# Substitutions at a nanobody's interface with a UPF0147 family protein

The starting design was a nanobody (VHH) modelled against a largely helical surface of a UPF0147 family protein from Candidatus Naiadarchaeales. Every structure and every judgement of binding here was computed, not measured.

Target sequence: MAAKIKVNLINPKVNEIINSLSELIYDQNATQIIRNGALKITNALSNGNGSIEKRKNIALQVLEEMVSDNNLDMRTRTILFSTITLVESLSAE

Starting nanobody: DVQLQASGGGSVQAGGSLRLSCVASQNIFSSYLSGWYRQVPGSQRERVALIHGDQIAYAGSVEGRFTISRDNAKNSIYLQMNNLKPEDSAVYYCRAKGSGDYWGQGTQVTVSS

Folding the sequences together gives this model.
Amino acid sequence: MAAKIKVNLINPKVNEIINSLSELIYDQNATQIIRNGALKITNALSNGNGSIEKRKNIALQVLEEMVSDNNLDMRTRTILFSTITLVESLSAE
Amino acid sequence: DVQLQASGGGSVQAGGSLRLSCVASQNIFSSYLSGWYRQVPGSQRERVALIHGDQIAYAGSVEGRFTISRDNAKNSIYLQMNNLKPEDSAVYYCRAKGSGDYWGQGTQVTVSS
């Protein structure tokens, strides 16, 4: 428990990811699909269930679906791609 | 219907380079989420690189070694793979996803130590 939680607890990228996604969750102009996707990613990374690798893969799958929308505005697409990069940089020990 | 044709795979020694190409039958890479995935038999497909508009993202395992690019005039995306390692051996697939979801047939990359 300590080692796997330690990786998550000492990785400031998870906090950065959650902060970026909160901009989408609370954006009244964002679609429900975008808000729901941002919530799913936040829950996967914050929840503590399963390995960091499993939670990372869940987050990336949701992110991939969200960025496949041809009608994303530029701000949302930029946030989501930056999030993909941050999630990809997460590592398990 | 949209068809994707992947090519450029082959056998190479560790440290070598390969360049993969994917040609679409129509102009879809300009607007669709596009990218490269890879699969070793018995494993799930792994995302390698994504491109959409001017945004690019890489899997952590290939960051700094692989480069995705797009040429809209040729209806093509590419994957330049440098400093190849045996663990990069896989079938590589291109994909374009938007209102449809299209996959290329795959091209084998084999890296020997």

Numbering is sequential along each chain and follows no antibody scheme. Binder framework residues Y37 and R47 converged with R95 of CDR3 on target E64, the tyrosine making a hydrogen bond and the arginines salt bridges. In CDR2, H52, Q55 and A57 gathered around target F81. L33 of CDR1 lay against target V67 and S68, K97 of CDR3 paired with target E65, and the backbone of framework G60 hydrogen-bonded to target E88. Each variant was made from the parent, the best nanobody up to that point.

## I56V/R95T

I56 in CDR2 only grazed target F81 and T85, whereas R95 formed a salt bridge with target E64. With valine and threonine in their places, predicted affinity fell sharply, and the nanobody could not be placed reliably. Losing the charge pair was the likelier cause, although neither substitution was tested alone.

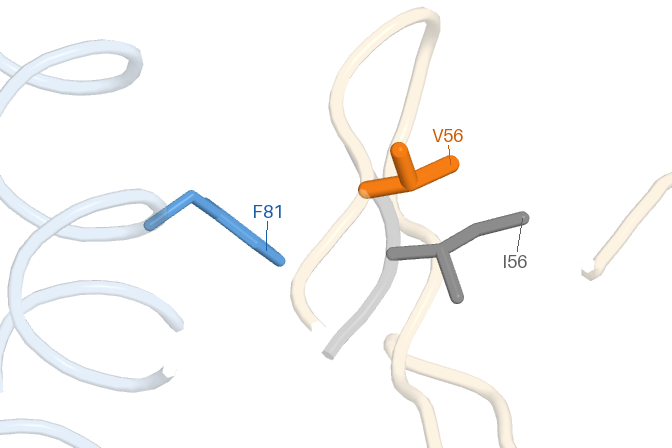
I56V beside target F81, with the old side chain in gray, the new one in orange and the target in blue. Throughout, dashed lines are the polar contacts of just the one model drawn; the description keeps to bonds found in a majority of the models.

## I51Y/A59N

Both sites lay in CDR2, where I51 had no consistent contact and A59 brushed target E88. The variant ranked worse. Y51 just reached target F81 and N59 still brushed E88, but binder G60 lost its hydrogen bond to that glutamate, suggesting a small backbone shift.

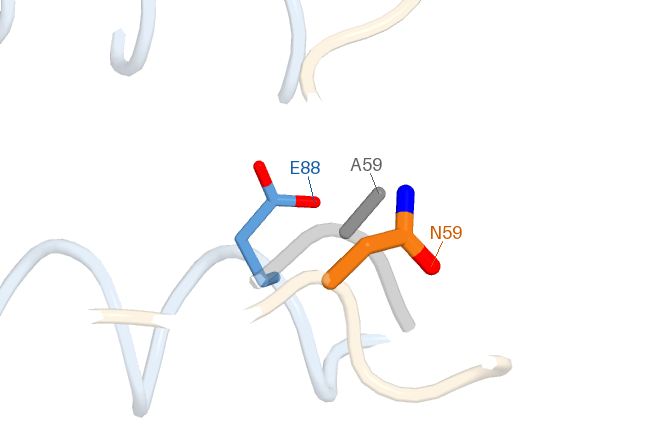
A59N beside target E88.

## S31N/I56A/A57G

S31 in CDR1 lightly touched target N70, I56 grazed target F81 and T85, and A57 sat against target F81 and I84. The predicted effect was strongly negative, leaving no dependable binding geometry. Trimming adjacent side chains may have removed nonpolar contact and loosened CDR2.

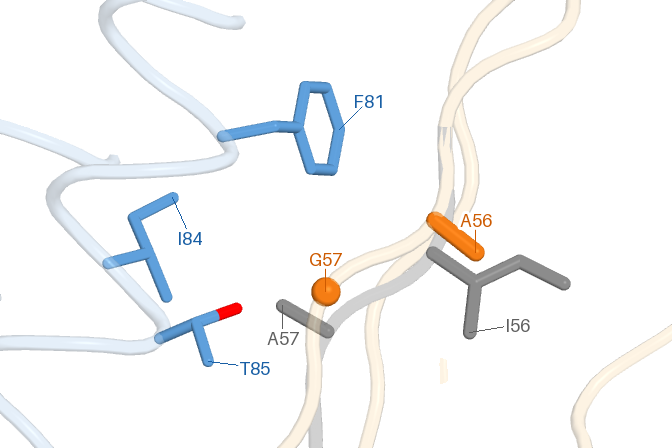
A57G and I56A with target F81, I84 and T85.

## H52Y/Q55N/I56K

In CDR2, H52 hydrogen-bonded to the backbone of target V67 and, like Q55, leaned on target R77 and F81; I56 was peripheral. Predicted affinity rose, and this variant became the parent.

Y52 lay against target V67, R77 and F81 and hydrogen-bonded to target N70. The shorter N55 retained only the F81 contact, K56 remained peripheral, and binder L33 now also reached F81. Better enclosure of that hydrophobic ring may explain the gain, which could not be assigned to any one substitution.

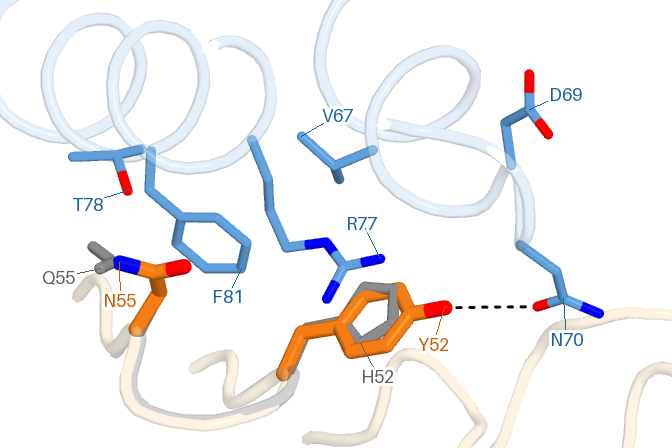
H52Y and Q55N with target V67, N70, R77 and F81.

## A57W/R95K/K97R

Tryptophan replaced the alanine facing target F81 and I84, while CDR3 residues R95 and K97, the partners of target E64 and E65, exchanged identities. The variant ranked far worse and had no credible docked arrangement. The indole may have been too bulky, and conserving charge need not conserve the geometry of a salt bridge.

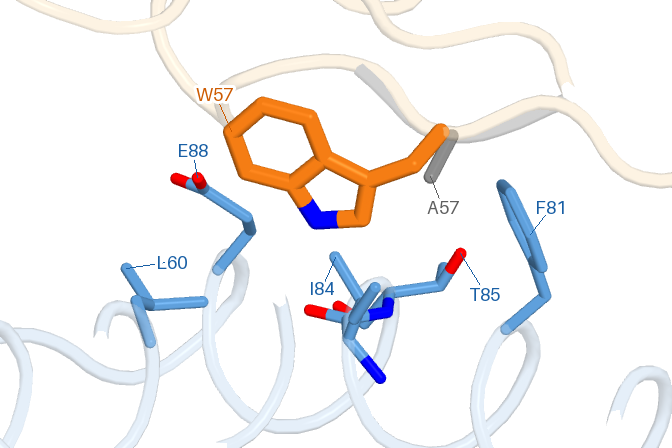
A57W, overlaid on the parent's pose, with target L60, F81, I84, T85 and E88.

## Y52H/G100S

Y52, which contacted target V67, N70, R77 and F81, reverted to histidine, and G100 in CDR3, which had no stable partner, became serine. The pair was predicted to diminish binding greatly, and the pose became uncertain. Since the starting design had accommodated histidine, the contacts offered no clear explanation.

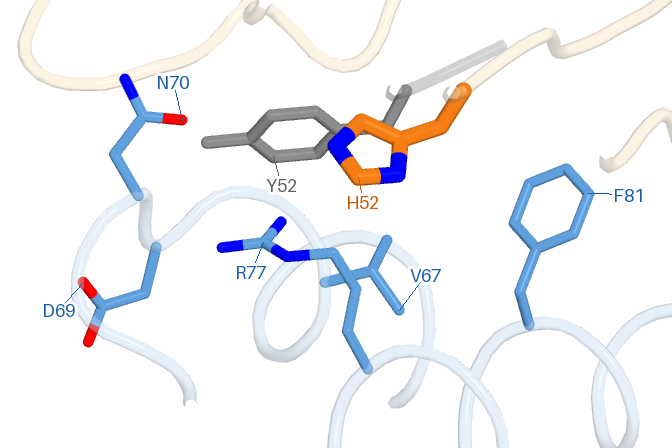
Y52H among target V67, D69, N70, R77 and F81.

## Y52T/N55T/R95L

Threonines replaced two residues bordering target F81, and leucine replaced the arginine paired with target E64. Predicted affinity fell steeply, with no trustworthy model of the complex. Leucine cannot pair with a carboxylate, so the result again suggested a need for R95, though the CDR2 changes may have contributed.

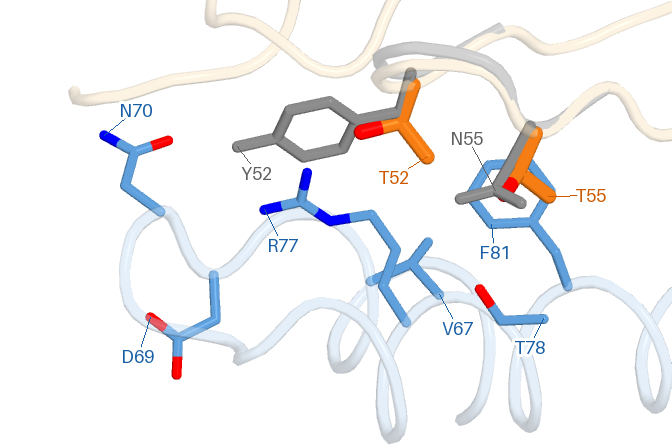
Y52T and N55T, overlaid on the parent's pose, near target V67, N70, R77 and F81.

## L33H/N55R/A59D

L33 rested on target V67, S68 and F81, N55 touched the same phenylalanine, and A59 lay at the edge of target E88. This combination ranked far below the parent, its placement unresolved. Histidine may have been too polar for the leucine's site, and aspartate may have been repelled by E88.

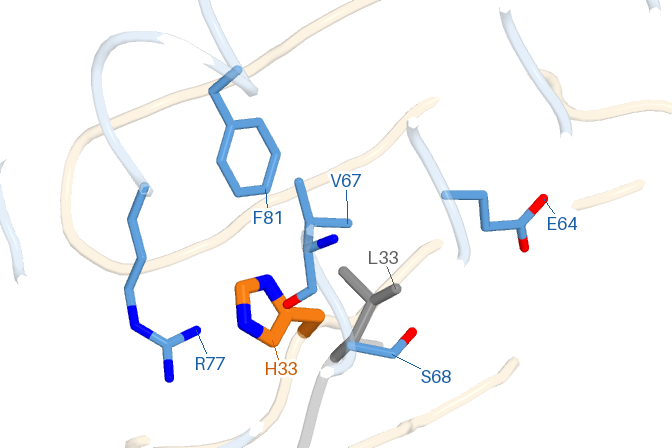
L33H with target E64, V67, S68, R77 and F81.

## L50Q/S99D

L50 in CDR2 pressed against target F81, and S99 in CDR3 skimmed target N70. Replacing them had a large negative predicted effect, and no convincing pose emerged. A polar amide was plausibly a poor substitute for leucine beside an aromatic ring, although the added charge in CDR3 could also have mattered.

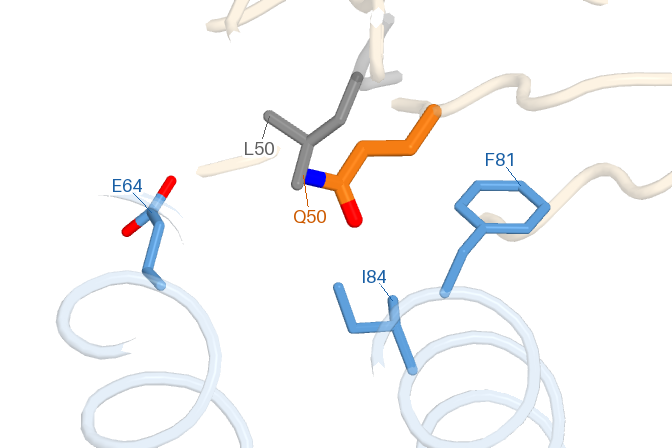
L50Q near target E64, F81 and I84.

## N55G/G98P/S99G

N55 contacted target F81; in CDR3, G98 grazed target S68 and N70, and S99 grazed only the latter. The variant ranked much worse and could not be docked with confidence. Because glycine and proline alter the conformations open to a backbone, changed loop shapes were a possible cause.

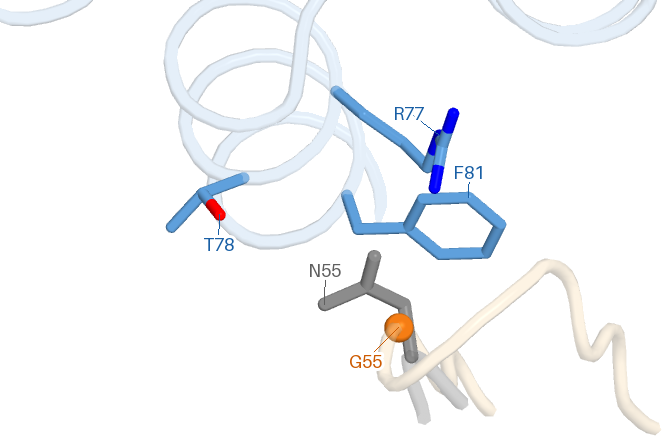
N55G beside target R77, T78 and F81.

## Y52H/N55D/K97R

Y52 and N55 both bordered target F81, while K97 paired with target E65 and lay against target S68. A large fall in predicted affinity followed, with no reliable contacts to inspect. Y52H and K97R had each appeared in another poorly ranked combination, but neither had been isolated, so the cause remained open.

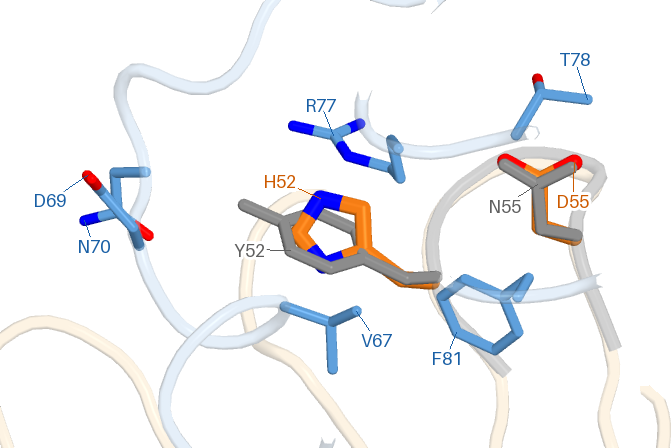
Y52H and N55D, overlaid on the parent's pose, with target V67, N70, R77 and F81.

## L33R/I51V/Y52K

Basic residues replaced L33 and Y52, which shared target V67 and F81 as partners, and valine replaced I51 at the fringe of that ring. These changes were predicted to diminish binding severely and gave no well-defined complex. Positive charges probably suited neither the nonpolar patch nor the nearby target R77.

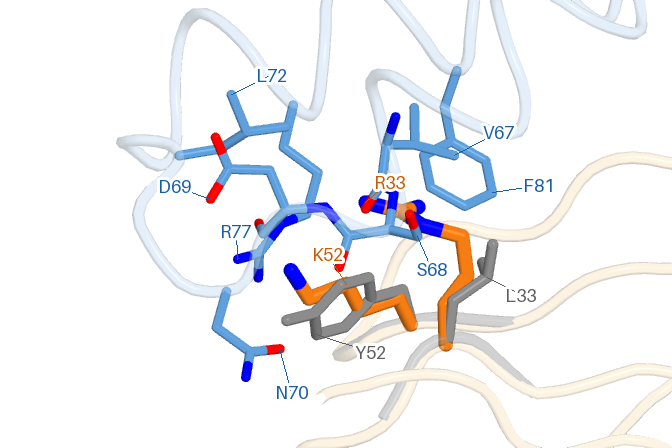
L33R and Y52K, overlaid on the parent's pose, with target V67, S68, R77 and F81.

## Y52D/A57G

Y52 spanned target V67, N70, R77 and F81, and the methyl group of A57 met target F81 and I84. The variant ranked far worse, even though D52 formed a salt bridge with R77 and still touched F81.

G57 only skimmed target F81 and T85. Binder L50 gained contact with target I84, and binder L33 traded target S68 for E64. The new charge pair apparently did not repay the lost packing or the cost of placing a carboxylate beside a hydrophobic ring.

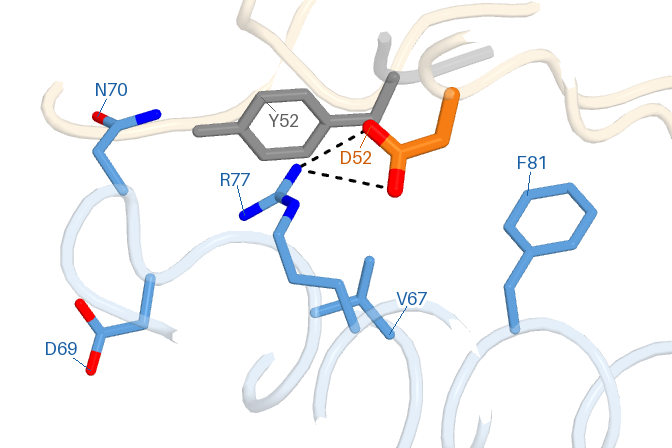
Y52D among target V67, D69, N70, R77 and F81.

## Y52L/Y58H

Leucine replaced the same tyrosine, and histidine replaced Y58, a CDR2 residue in marginal contact with target E88. Predicted affinity was essentially unchanged, and the parent was retained.

L52 lay against target M74, R77 and F81, and the backbone of binder S31 hydrogen-bonded to that arginine. Binder L33 and L50 reached target E64 and I84, respectively, while binder A57 lost I84. These shifts may have balanced out, suggesting that position 52 did not require an aromatic ring.

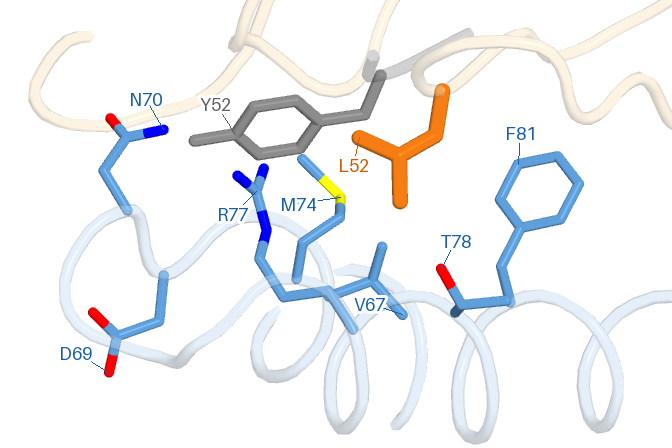
Y52L with target V67, N70, M74, R77 and F81.

## Y52I/N55K/R95G

Y52 and N55 flanked target F81, and R95 supplied a salt bridge to target E64. The predicted effect of replacing them was heavily negative, and the binding mode was indeterminate. As with the earlier replacements of R95, disruption around E64 was a plausible contributor.

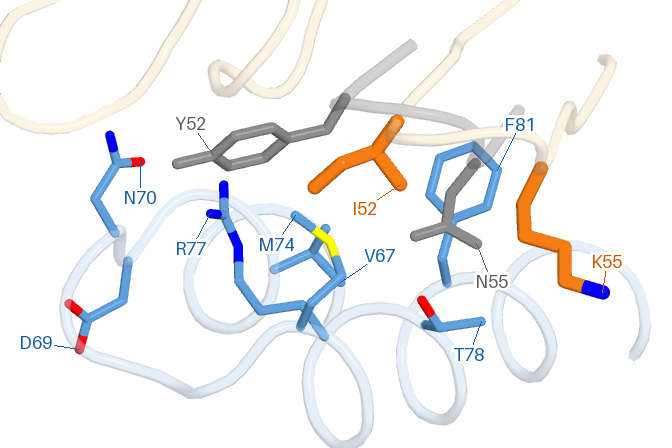
Y52I and N55K near target V67, M74, R77, T78 and F81.

## S31T/L33Y

In CDR1, S31 brushed target N70, and L33 covered target V67, S68 and F81. Predicted affinity fell. Y33 nevertheless kept the leucine's partners and added target E64, the T31 backbone hydrogen-bonded to N70, and binder Y52 bonded to the backbone of target D69. The contacts did not explain the decline, though the larger ring may have crowded E64.

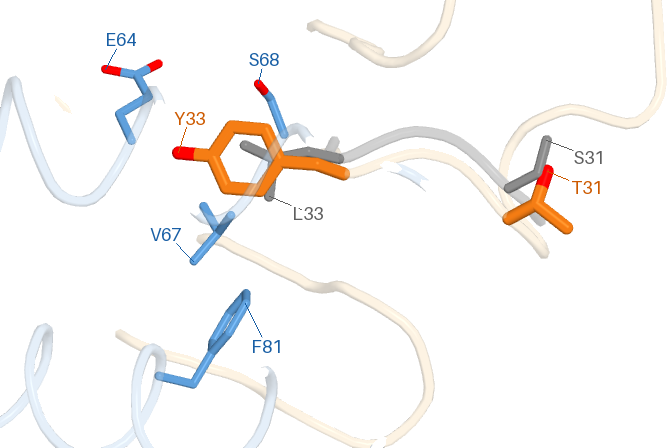
L33Y and S31T with target E64, V67, S68 and F81.

## L50M/Y58N/A59I

Within CDR2, L50 rested against target F81, while Y58 and A59 scarcely reached target E88. This variant ranked far worse, without a secure orientation on the target. The site may have preferred leucine's branched shape, or isoleucine may have disturbed the neighbouring backbone at binder G60.

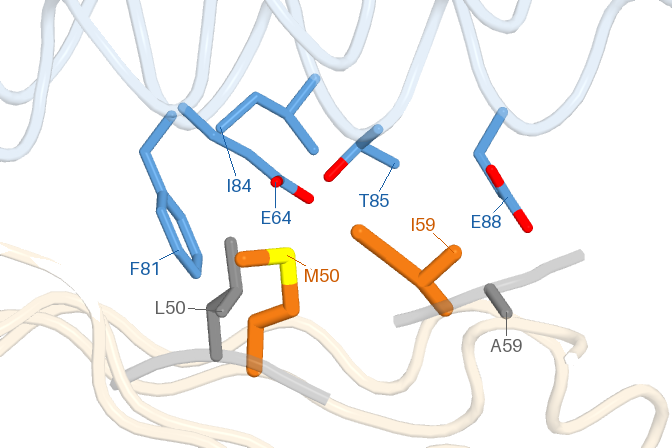
L50M and A59I with target E64, F81, I84, T85 and E88.

## Y52A/G100T

Alanine replaced Y52, removing the ring that lay against target V67, R77 and F81 and the hydrogen bond to target N70. Threonine replaced G100, which had no persistent contact. The pair was predicted to boost binding and was carried forward as the new parent.

A52 still touched target R77 and F81, while T100 had no steady partner. A small side chain may have let the surfaces settle together, or threonine may have steadied CDR3; the contacts did not distinguish these explanations.

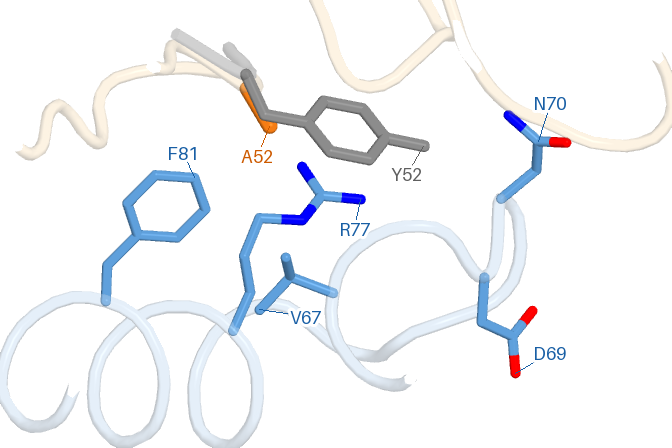
Y52A among target V67, D69, N70, R77 and F81.

## I51L/A52M/N55W

All three CDR2 residues met target F81, I51 only faintly, and A52 also touched target R77. Predicted affinity fell substantially. M52 contacted F81, W55 contacted target T78 and F81, and L51 had no steady partner. Elsewhere, binder L50 lost target F81, binder A57 lost target I84, and binder G60 lost its bond to target E88. The added bulk probably displaced CDR2 from its former seat.

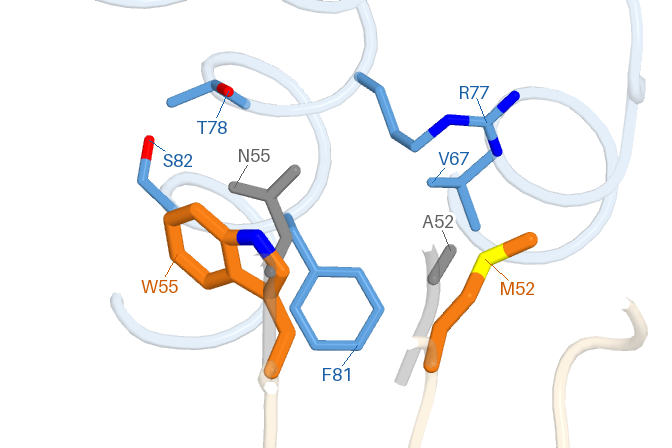
N55W and A52M with target V67, R77, T78, F81 and S82.

## H52A/Q55N/I56K/G100T

The best design overall came from H52Y/Q55N/I56K followed by Y52A/G100T. It ranked far better than the starting nanobody, and its interface was predicted with moderate confidence.

Final nanobody: DVQLQASGGGSVQAGGSLRLSCVASQNIFSSYLSGWYRQVPGSQRERVALIAGDNKAYAGSVEGRFTISRDNAKNSIYLQMNNLKPEDSAVYYCRAKGSTDYWGQGTQVTVSS

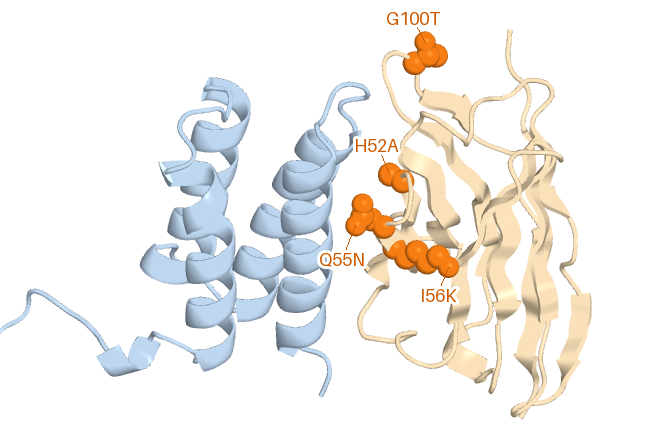
The final complex, with the target in pale blue, the binder in pale orange and side chains differing from the start as orange spheres.

The predictions favored a binder that combined a polar cluster around target E64 with close packing around target F81. The cluster used a hydrogen-bonding tyrosine at binder position 37 and arginines at 47 and 95. Every variant lacking R95 ranked far worse, although each carried other substitutions, and Y37 and R47 were never varied. The packing used leucines at binder positions 33 and 50, alanines at 52 and 57, and a compact asparagine at 55. Position 52 also accommodated tyrosine or leucine in suitable combinations.

At the margins, the backbones of binder S31 and S99 hydrogen-bonded to target N70, and that of binder G60 to target E88, suggesting that backbone shape deserved as much care as side-chain identity. The predictions disfavored combinations that put charge at binder positions 33, 52 or 55, replaced L50 or A57, or introduced large rings at 33 or 55. They favored keeping the arginines at target E64 and enclosing target F81 with uncharged side chains of modest size.